# Variants of a minibinder against a Lactococcus DUF2577 protein

The starting design was an 81-residue, five-helix minibinder that sat against both the strands and the N-terminal helix of its target, a DUF2577 domain-containing protein from Lactococcus. All structures and binding outcomes here were predicted, and none was measured.

Target sequence: MAGEWLIKKLTEQGGKDSQYSDVLFGTVTSDSPIEVLVGNNMPLPNSLINTGRFNKSRKVEIDGSESTILERLNKGDRVALLRGHGGQSFYILDKV

Starting binder sequence: SPREEIVRRHFNSPEKAVRVFSDALIDLVENSPGRVGLIRGALSSFAEFLATFPPEIAEKEIKEFVRSLPDSVLEFFKRLN

The two are predicted to dock like this:
């Protein structure tokens, strides 16, 4: 299987550190530009946020045909975020 | 902790976790390869989450995760190490 070295690394890494410490939750406080409040007291400016799949057109295949979708983040949406090591970059994983 | 409970509610399925983190990793490697901290964080969080499931389930989902990656992403991870 291609990538067996990566399978081994991921298997060996699991369970060694704190659980889920880099996944955070917040609320979209501005949608133009995107800003997020994590918890009650950690506002994230747009410059620190990668919106992931949101707010960009993406091509997807549905039943063998190509379609274009646009998933938006709106003020008030709740989101899961990944915090990067170093704590200065964030990626929006999904709406919750 | 409250954060752990919220994460478990949202990512309560190994299959959902695989989709969410696989999509994020592909996007980051293709569009933001210089964001090494996010890429390592995504791999780390995925592995930690899957470790909370029985080893047989975790191994299956890790194999599915790696199988779903484009070769370019696999090569990126190889160079990252």
């Amino acid at each position: 299987m291609a990538g067996e070295w990566l399978i081994k690394k991921l298997t060996e890494q699991g369970g060694k550190d704190s659980q889920y410490s880099d996944v955070l939750f917040g609320t979209v406080t501005s949608d133009s530009p995107i800003e997020v409040l994590v918890g009650n007291n950690m506002p994230l400016p747009n410059s620190l946020i990668n919106t992931g799949r949101f707010n960009k057109s993406r091509k997807v295949e549905i039943d063998g045909s190509e379609s274009t979708i646009l998933e938006r983040l709106n003020k008030g949406d709740r989101v899961a975020l990944l915090r990067g090591h170093g704590g200065q970059s964030f990626y929006i994983l999904d709406k919750v | 902790s409250p954060r752990e409970e919220i994460v478990r509610r949202h990512f309560n399925s190994p299959e959902k976790a695989v989709r969410v983190f696989s999509d994020a990793l592909i996007d980051l490697v293709e569009n933001s390869p210089g964001r090494v901290g996010l890429i390592r964080g995504a791999l780390s969080s995925f592995a930690e989450f899957l470790a909370t499931f029985p080893p047989e389930i975790a191994e299956k989902e890790i194999k599915e995760f790696v199988r779903s990656l484009p070769d370019s992403v696999l090569e990126f991870f190889k160079r990252l190490n």

The binder's first two helices lay on the target's strands. Helix 1 covered target Val23, Leu24 and Phe25, and helix 2 covered Tyr91 and Leu93. Early in helix 3, binder Gly37 made a backbone hydrogen bond with target His85, and binder Leu38 nestled among target Gly84, Ser89, Phe90 and Tyr91. The rest of helix 3 joined helices 4 and 5 around the target's N-terminal helix, notably its Trp5, Leu6, Ile7 and Leu10.

Each variant was made from the best design so far and compared with it.

## 1. R8Y

With R8Y applied, predicted binding to the target was maintained. Neither arginine nor tyrosine made a lasting target contact from this helix 1 position, which probably explains why the swap mattered little. The starting design remained the best so far.

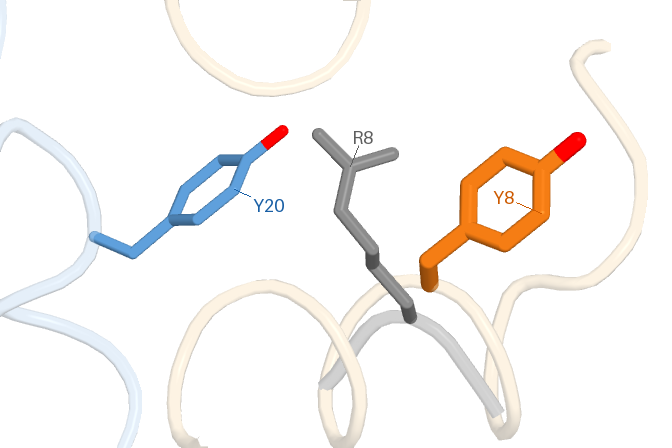
R8Y near target Tyr20, with the old side chain in gray, the new one in orange and the target in blue. Here and below, any dashes link polar atoms that lie close in one sampled model; the description keeps to bonds found in a majority of the models.

## 2. F77L

The F77L variant showed improved binding in the prediction. In binder helix 5, Phe77 had rested against target Trp5 and Leu6. Leucine kept only Trp5, but nearby binder Leu74 now reached target Ala2 and Gly3. The smaller hydrophobic side chain may have let helix 5 settle closer to the target's N-terminus. F77L was carried forward.

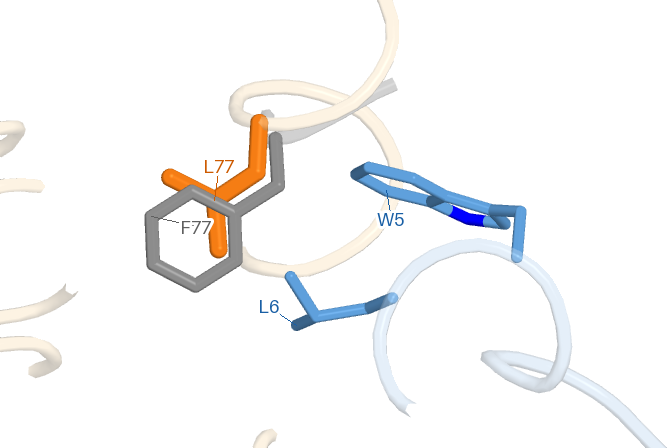
F77L beside target Trp5 and Leu6.

## 3. I6E

As modelled, I6E left the binder holding the target about as tightly. Glutamate preserved this helix 1 position's contact with target Phe25 and added a salt bridge to target Arg78. Binder Arg3 also gained hydrogen bonds to the backbone of target Gln19 and Tyr20, while binder His10 lost touch with Phe25. The cost of drawing charged groups out of water may have offset the new bonds. The variant was set aside.

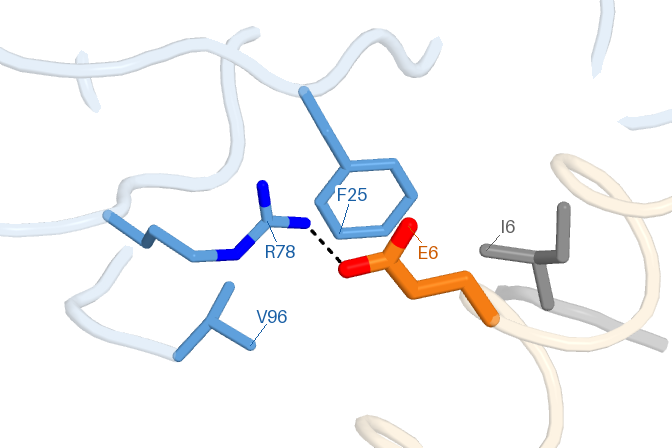
I6E among target Phe25, Arg78 and Val96.

## 4. K78V

Applied to this binder, K78V was predicted to be neutral for binding. Lys78 in helix 5 had leaned on target Trp5, and valine touched both Trp5 and Ala2. However, binder Leu74 lost Ala2 and Leu77 lost Trp5, so the packing seems to have been redistributed with no net gain. Lys78 stayed.

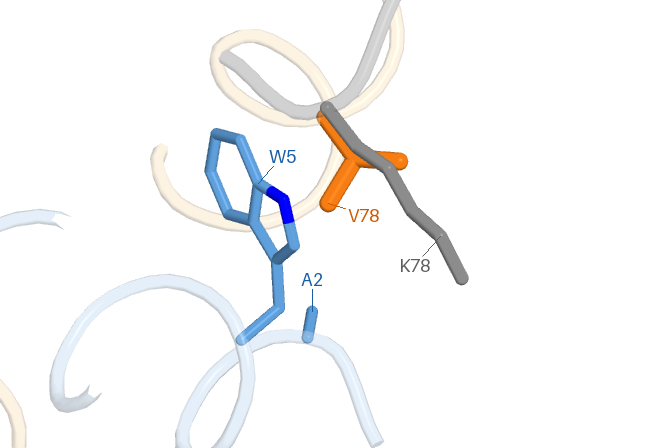
K78V next to target Ala2 and Trp5.

## 5. L28F, S32T and V66T

With L28F, S32T and V66T applied, predicted binding was greatly reduced. Binder Leu28 had lain against target Tyr91, Ser32 had grazed target Asn50, and Val66 had fitted against target Gly3, Leu6 and Ile7. The variant could not be placed reliably on the target, so its contacts are unknown. Extra bulk beside Tyr91 or a hydroxyl facing the hydrophobic helix could have been responsible, but neither was isolated. None of the edits was kept.

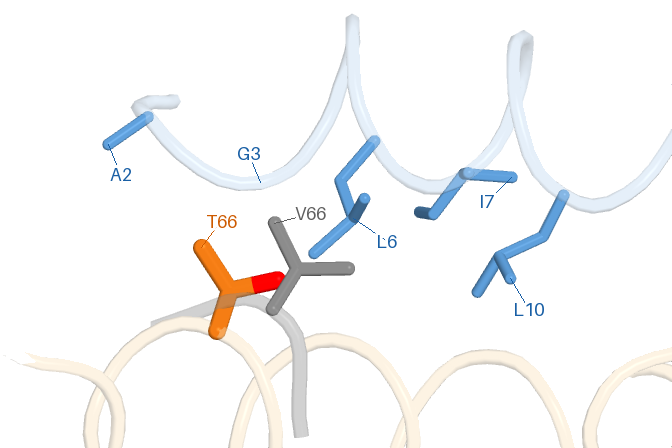
V66T with target Ala2, Gly3, Leu6, Ile7 and Leu10.

## 6. F21Y

The F21Y variant showed essentially unchanged computed binding. Both rings packed against target Leu93 from binder helix 2, and the added hydroxyl found no partner on the target. The shared aromatic ring apparently did the work, and Phe21 stayed.

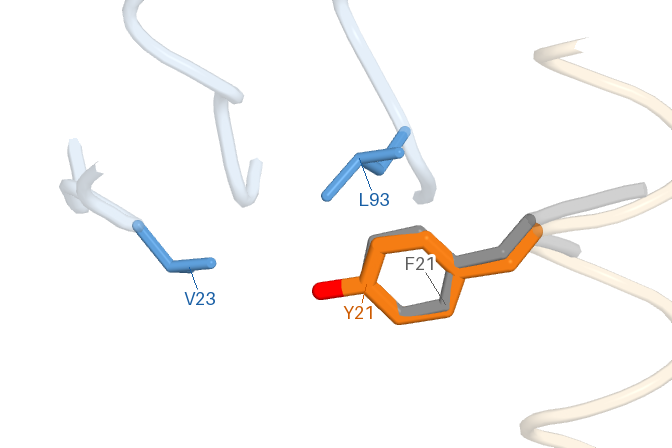
F21Y near target Val23 and Leu93.

## 7. L38G

In the prediction, L38G left the binder holding the target far less tightly. Leu38 had reached from helix 3 into a pocket of target Leu82, Gly84, Ser89, Phe90 and Tyr91, whereas glycine only brushed the area. Removing the side chain probably emptied a hydrophobic pocket, and glycine's flexibility may also have loosened the helix. Leu38 was retained.

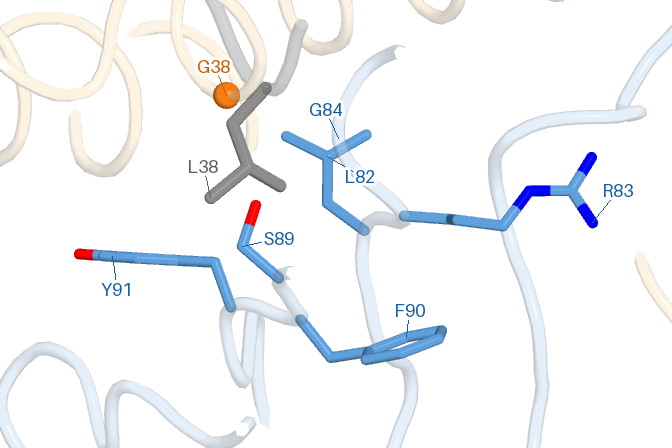
L38G amid target Leu82, Arg83, Gly84, Ser89, Phe90 and Tyr91.

## 8. I6E, I57S and I62L

Applied together, I6E, I57S and I62L were predicted to be neutral for binding. Binder Glu6 again paired with target Arg78. In helix 4, position 57 had no consistent target contact before or after, while Leu62 kept isoleucine's contacts with target Ile7 and Leu10 and gave up Thr11. A similarly sized aliphatic residue therefore seemed tolerable there. The best design so far still carried only F77L.

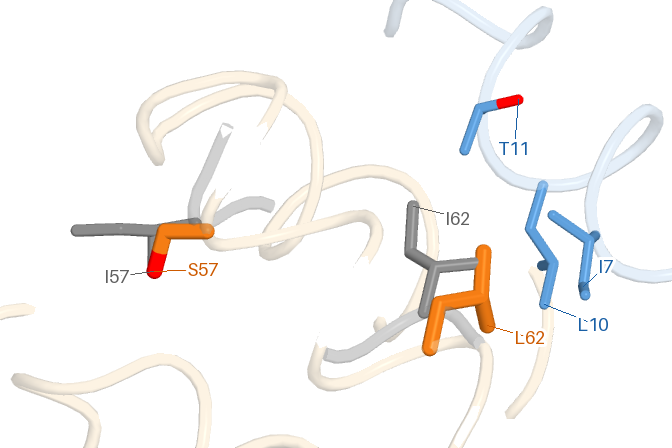
I62L and I57S, shown with target Ile7, Leu10 and Thr11.

## 9. S32E, G37Y and L38I

With S32E, G37Y and L38I applied, binding was expected to be reduced. Binder Glu32 gained a hydrogen bond to target Asn50, Tyr37 packed against target His85, and Ile38 stayed in the leucine's pocket, trading target Ser89 for Arg83. These contacts do not readily explain the loss. The β-branched isoleucine may have fitted less well, or the backbone at position 37 may have preferred glycine. The edits were dropped.

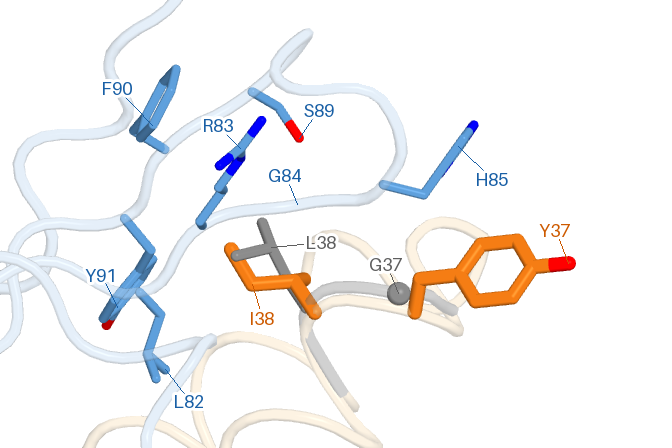
L38I and G37Y by target Leu82, Arg83, Gly84, His85, Ser89, Phe90 and Tyr91.

## 10. R35Q

The R35Q variant showed improved predicted binding. In the binder loop before helix 3, Arg35 had only skimmed target Ser89, whereas glutamine formed a hydrogen bond with target Asn50. A shorter, neutral amide can both donate and accept hydrogen bonds, which plausibly made it a better partner for asparagine. R35Q was carried forward with F77L.

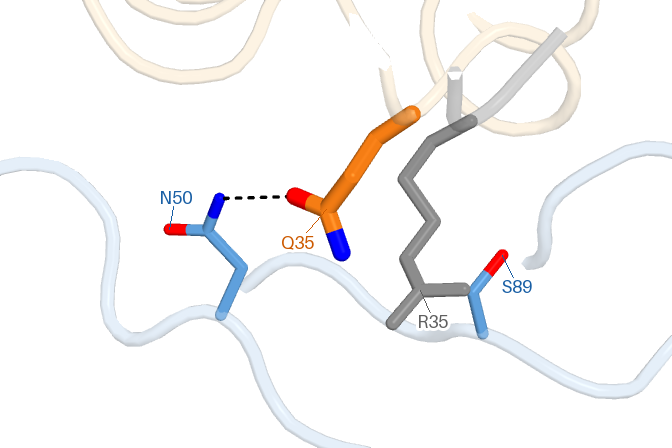
R35Q with target Asn50 and Ser89.

## 11. L74M

As computed, L74M left the binder holding the target less tightly. Leu74 in helix 5 had touched target Gly3. Methionine also reached Trp5 and Leu6, and binder Asn81 gained a hydrogen bond to target Lys9, although binder Lys63 lost target Ile7. The wider contact does not account for the decline, though a longer, more flexible side chain may have been costly to fit here. Leu74 stayed.

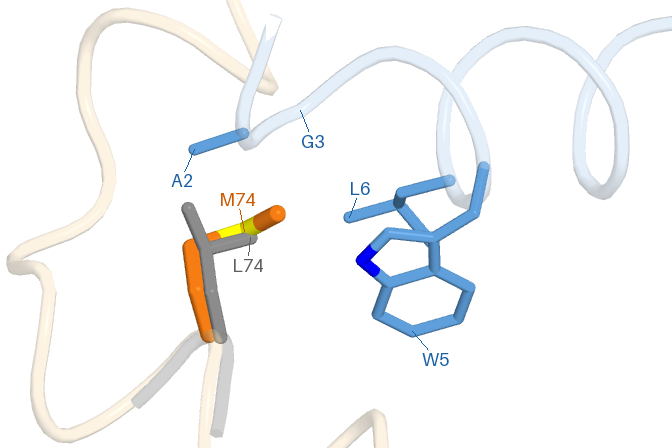
L74M alongside target Ala2, Gly3, Trp5 and Leu6.

## 12. F11V, L28G and R40M

Applied to this binder, F11V, L28G and R40M were predicted to be strongly detrimental to binding. Binder Phe11 had made slight contact with target Leu93, Leu28 had met target Tyr91, and Arg40 had lain along target His85. No dependable arrangement of the complex emerged afterward. Shrinking two hydrophobic residues could have weakened the interface or the binder's own fold, but no single edit can be blamed. All three were discarded.

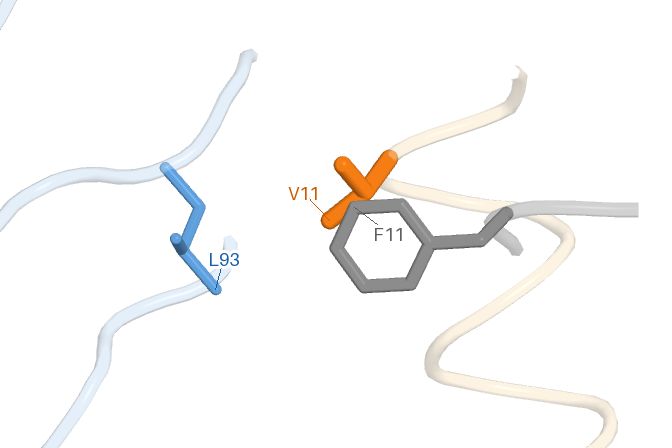
F11V near target Leu93.

## 13. I62F

With I62F applied, modelled binding was reduced. From helix 4, Ile62 had contacted target Ile7, Leu10 and Thr11. Phenylalanine sat nearer the target's N-terminus, on Gly3, Leu6 and Ile7. Binder Ala51, Lys63 and Phe65 lost their respective contacts with target Gly14, Ile7 and Leu10. The large ring probably shifted the target helix in its seat, at a cost that new hydrogen bonds from the binder backbone to target Lys9 did not repay. Ile62 was retained.

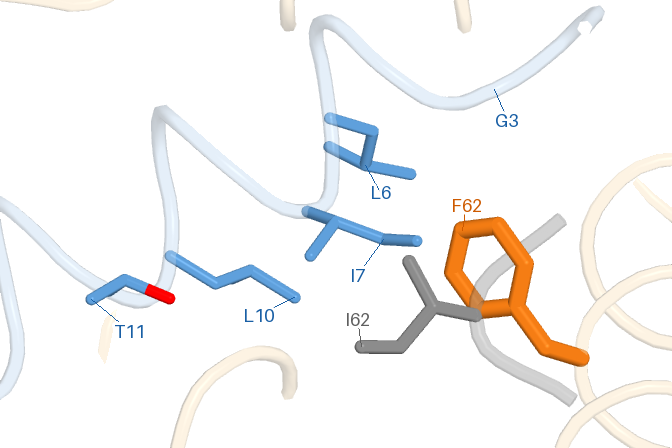
I62F with target Gly3, Leu6, Ile7, Leu10 and Thr11.

## 14. I6E, G41A and F49I

The variant with I6E, G41A and F49I showed improved computed binding. In helix 3, Gly41 had scarcely reached target Leu82 and His85, whereas alanine packed against both and against Asp22. Binder Phe49 had lacked a stable target contact, but isoleucine met target Tyr20. Binder Glu6 kept target Phe25 and bridged to Arg78, and binder Arg3 again bonded to the backbone of target Gln19 and Tyr20.

Because I6E alone had been neutral on an earlier design, the helix 3 edits may have supplied the gain, though neither was tested alone. All three were carried forward.

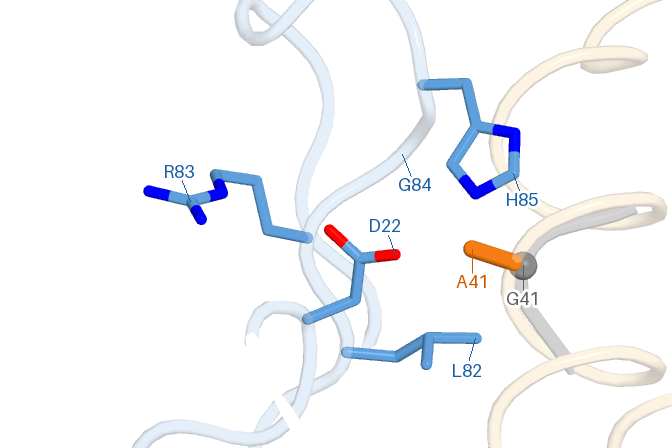
G41A facing target Asp22, Leu82, Arg83, Gly84 and His85.

## 15. R3K

In the model, R3K left the binder holding the target about as tightly. Arg3 in helix 1 had hydrogen-bonded to the backbone of target Gln19, Tyr20 and Val23 and lain across Leu24 and Phe25. Lysine kept only the bonds to Tyr20 and Val23, suggesting that the other contacts added little. Arg3 stayed.

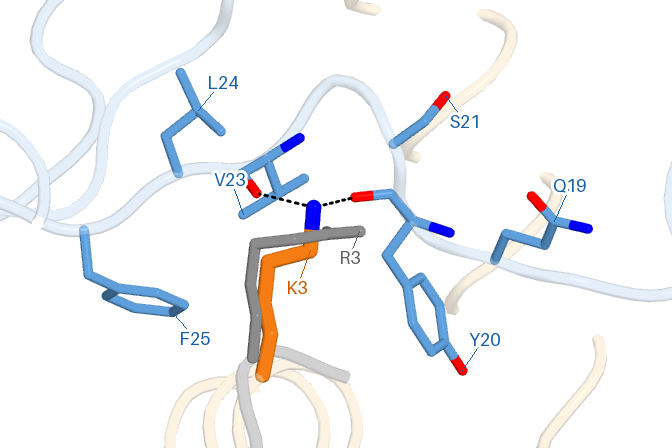
R3K beside target Gln19, Tyr20, Ser21, Val23, Leu24 and Phe25.

## 16. R3S

Applied to this binder, R3S was predicted to be neutral for binding. Of the arginine's contacts, the much shorter serine preserved only a hydrogen bond to the backbone of target Val23. Either that shared bond was enough, or this position contributed less than its many contacts implied. The edit was not kept.

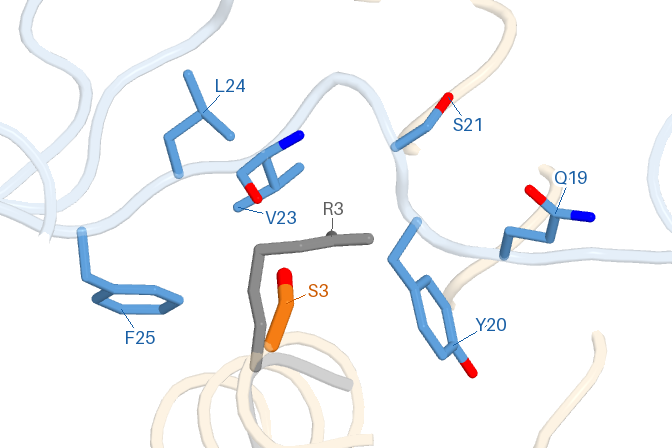
R3S with target Gln19, Tyr20, Ser21, Val23, Leu24 and Phe25.

## 17. L28Y, A41V and L43Y

With L28Y, A41V and L43Y applied, predicted binding was reduced. Tyr28 lost the contact leucine had made with target Tyr91, and neighboring binder Asp27 also stopped packing on that ring. Val41 kept alanine's partners and added target Gly84, while Tyr43 left target Leu10 for Leu6 and Lys9. The two bulky tyrosines may have spoiled the fit at separate patches, though the edits' effects could not be separated. None was carried forward.

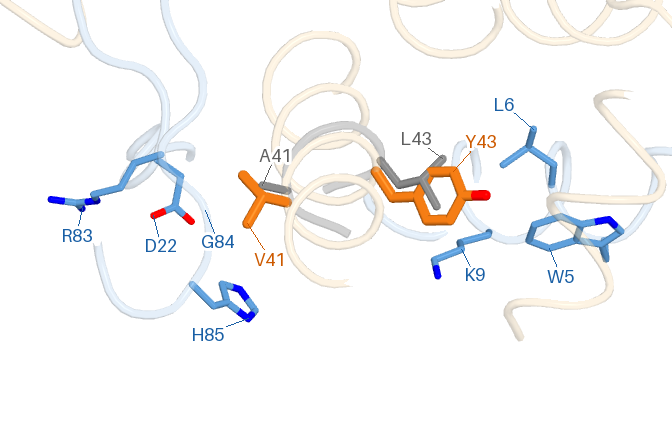
A41V and L43Y with target Trp5, Leu6, Lys9, Asp22, Arg83, Gly84 and His85.

## 18. L43F

The L43F variant showed reduced binding in the prediction. Leu43 in helix 3 had rested on target Leu10, and phenylalanine spread onto Leu6, Lys9 and Gln13 as well. Elsewhere, binder Ser32 lost its hydrogen bond to target Asn50, Ala41 lost target Leu82, and Lys63 lost target Ile7. The ring may have wedged the partners apart, which would also fit the variant containing L43Y. Leu43 stayed.

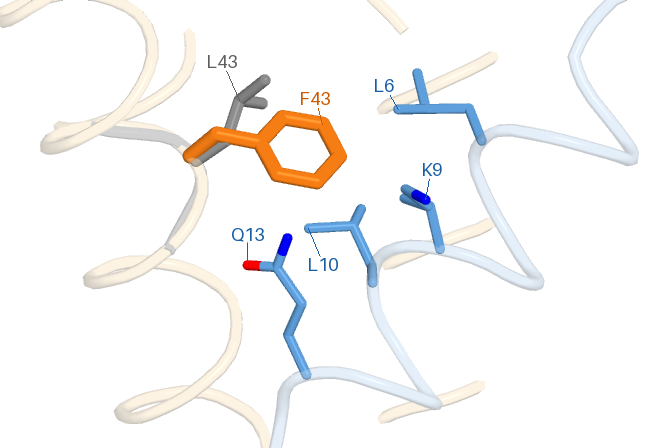
L43F against target Leu6, Lys9, Leu10 and Gln13.

## The best design and what the target wants

The best design overall was variant 14, which carried I6E, R35Q, G41A, F49I and F77L. Its predicted binding was far better than that of the starting design, and its interface was modelled with confidence.

Final binder sequence: SPREEEVRRHFNSPEKAVRVFSDALIDLVENSPGQVGLIRAALSSFAEILATFPPEIAEKEIKEFVRSLPDSVLEFLKRLN

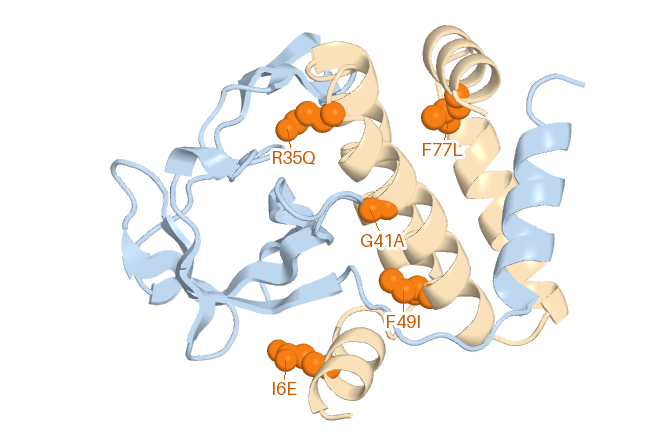
The whole final complex, with the target in pale blue, the binder in pale orange and the side chains that differ from the start as orange spheres.

On the target's strands, the predictions favored leucine at binder position 38, filling the pocket by target Leu82, Phe90 and Tyr91. Binder Leu28 on Tyr91 also appeared important, since every variant that replaced it fared worse, although each had other edits. Along the target's N-terminal helix, they favored moderately sized aliphatic side chains: leucine at binder positions 43, 74 and 77, isoleucine or leucine at 62, and possibly valine at 66.

Around these hydrophobic patches, the predictions favored binder Gln35 as a hydrogen-bonding partner for target Asn50. Binder Ala41 against target Leu82, Ile49 against Tyr20 and Glu6 opposite Arg78 were favored as a set. Binder positions 3, 8, 21 and 78 tolerated the replacements tried.

The changes to avoid were removing the side chain at binder position 38, placing aromatic rings at 43, 62 or 77, and putting methionine at 74. Larger side chains often touched more of the target helix yet lowered predicted binding, so a close fit seemed to matter more than added contact.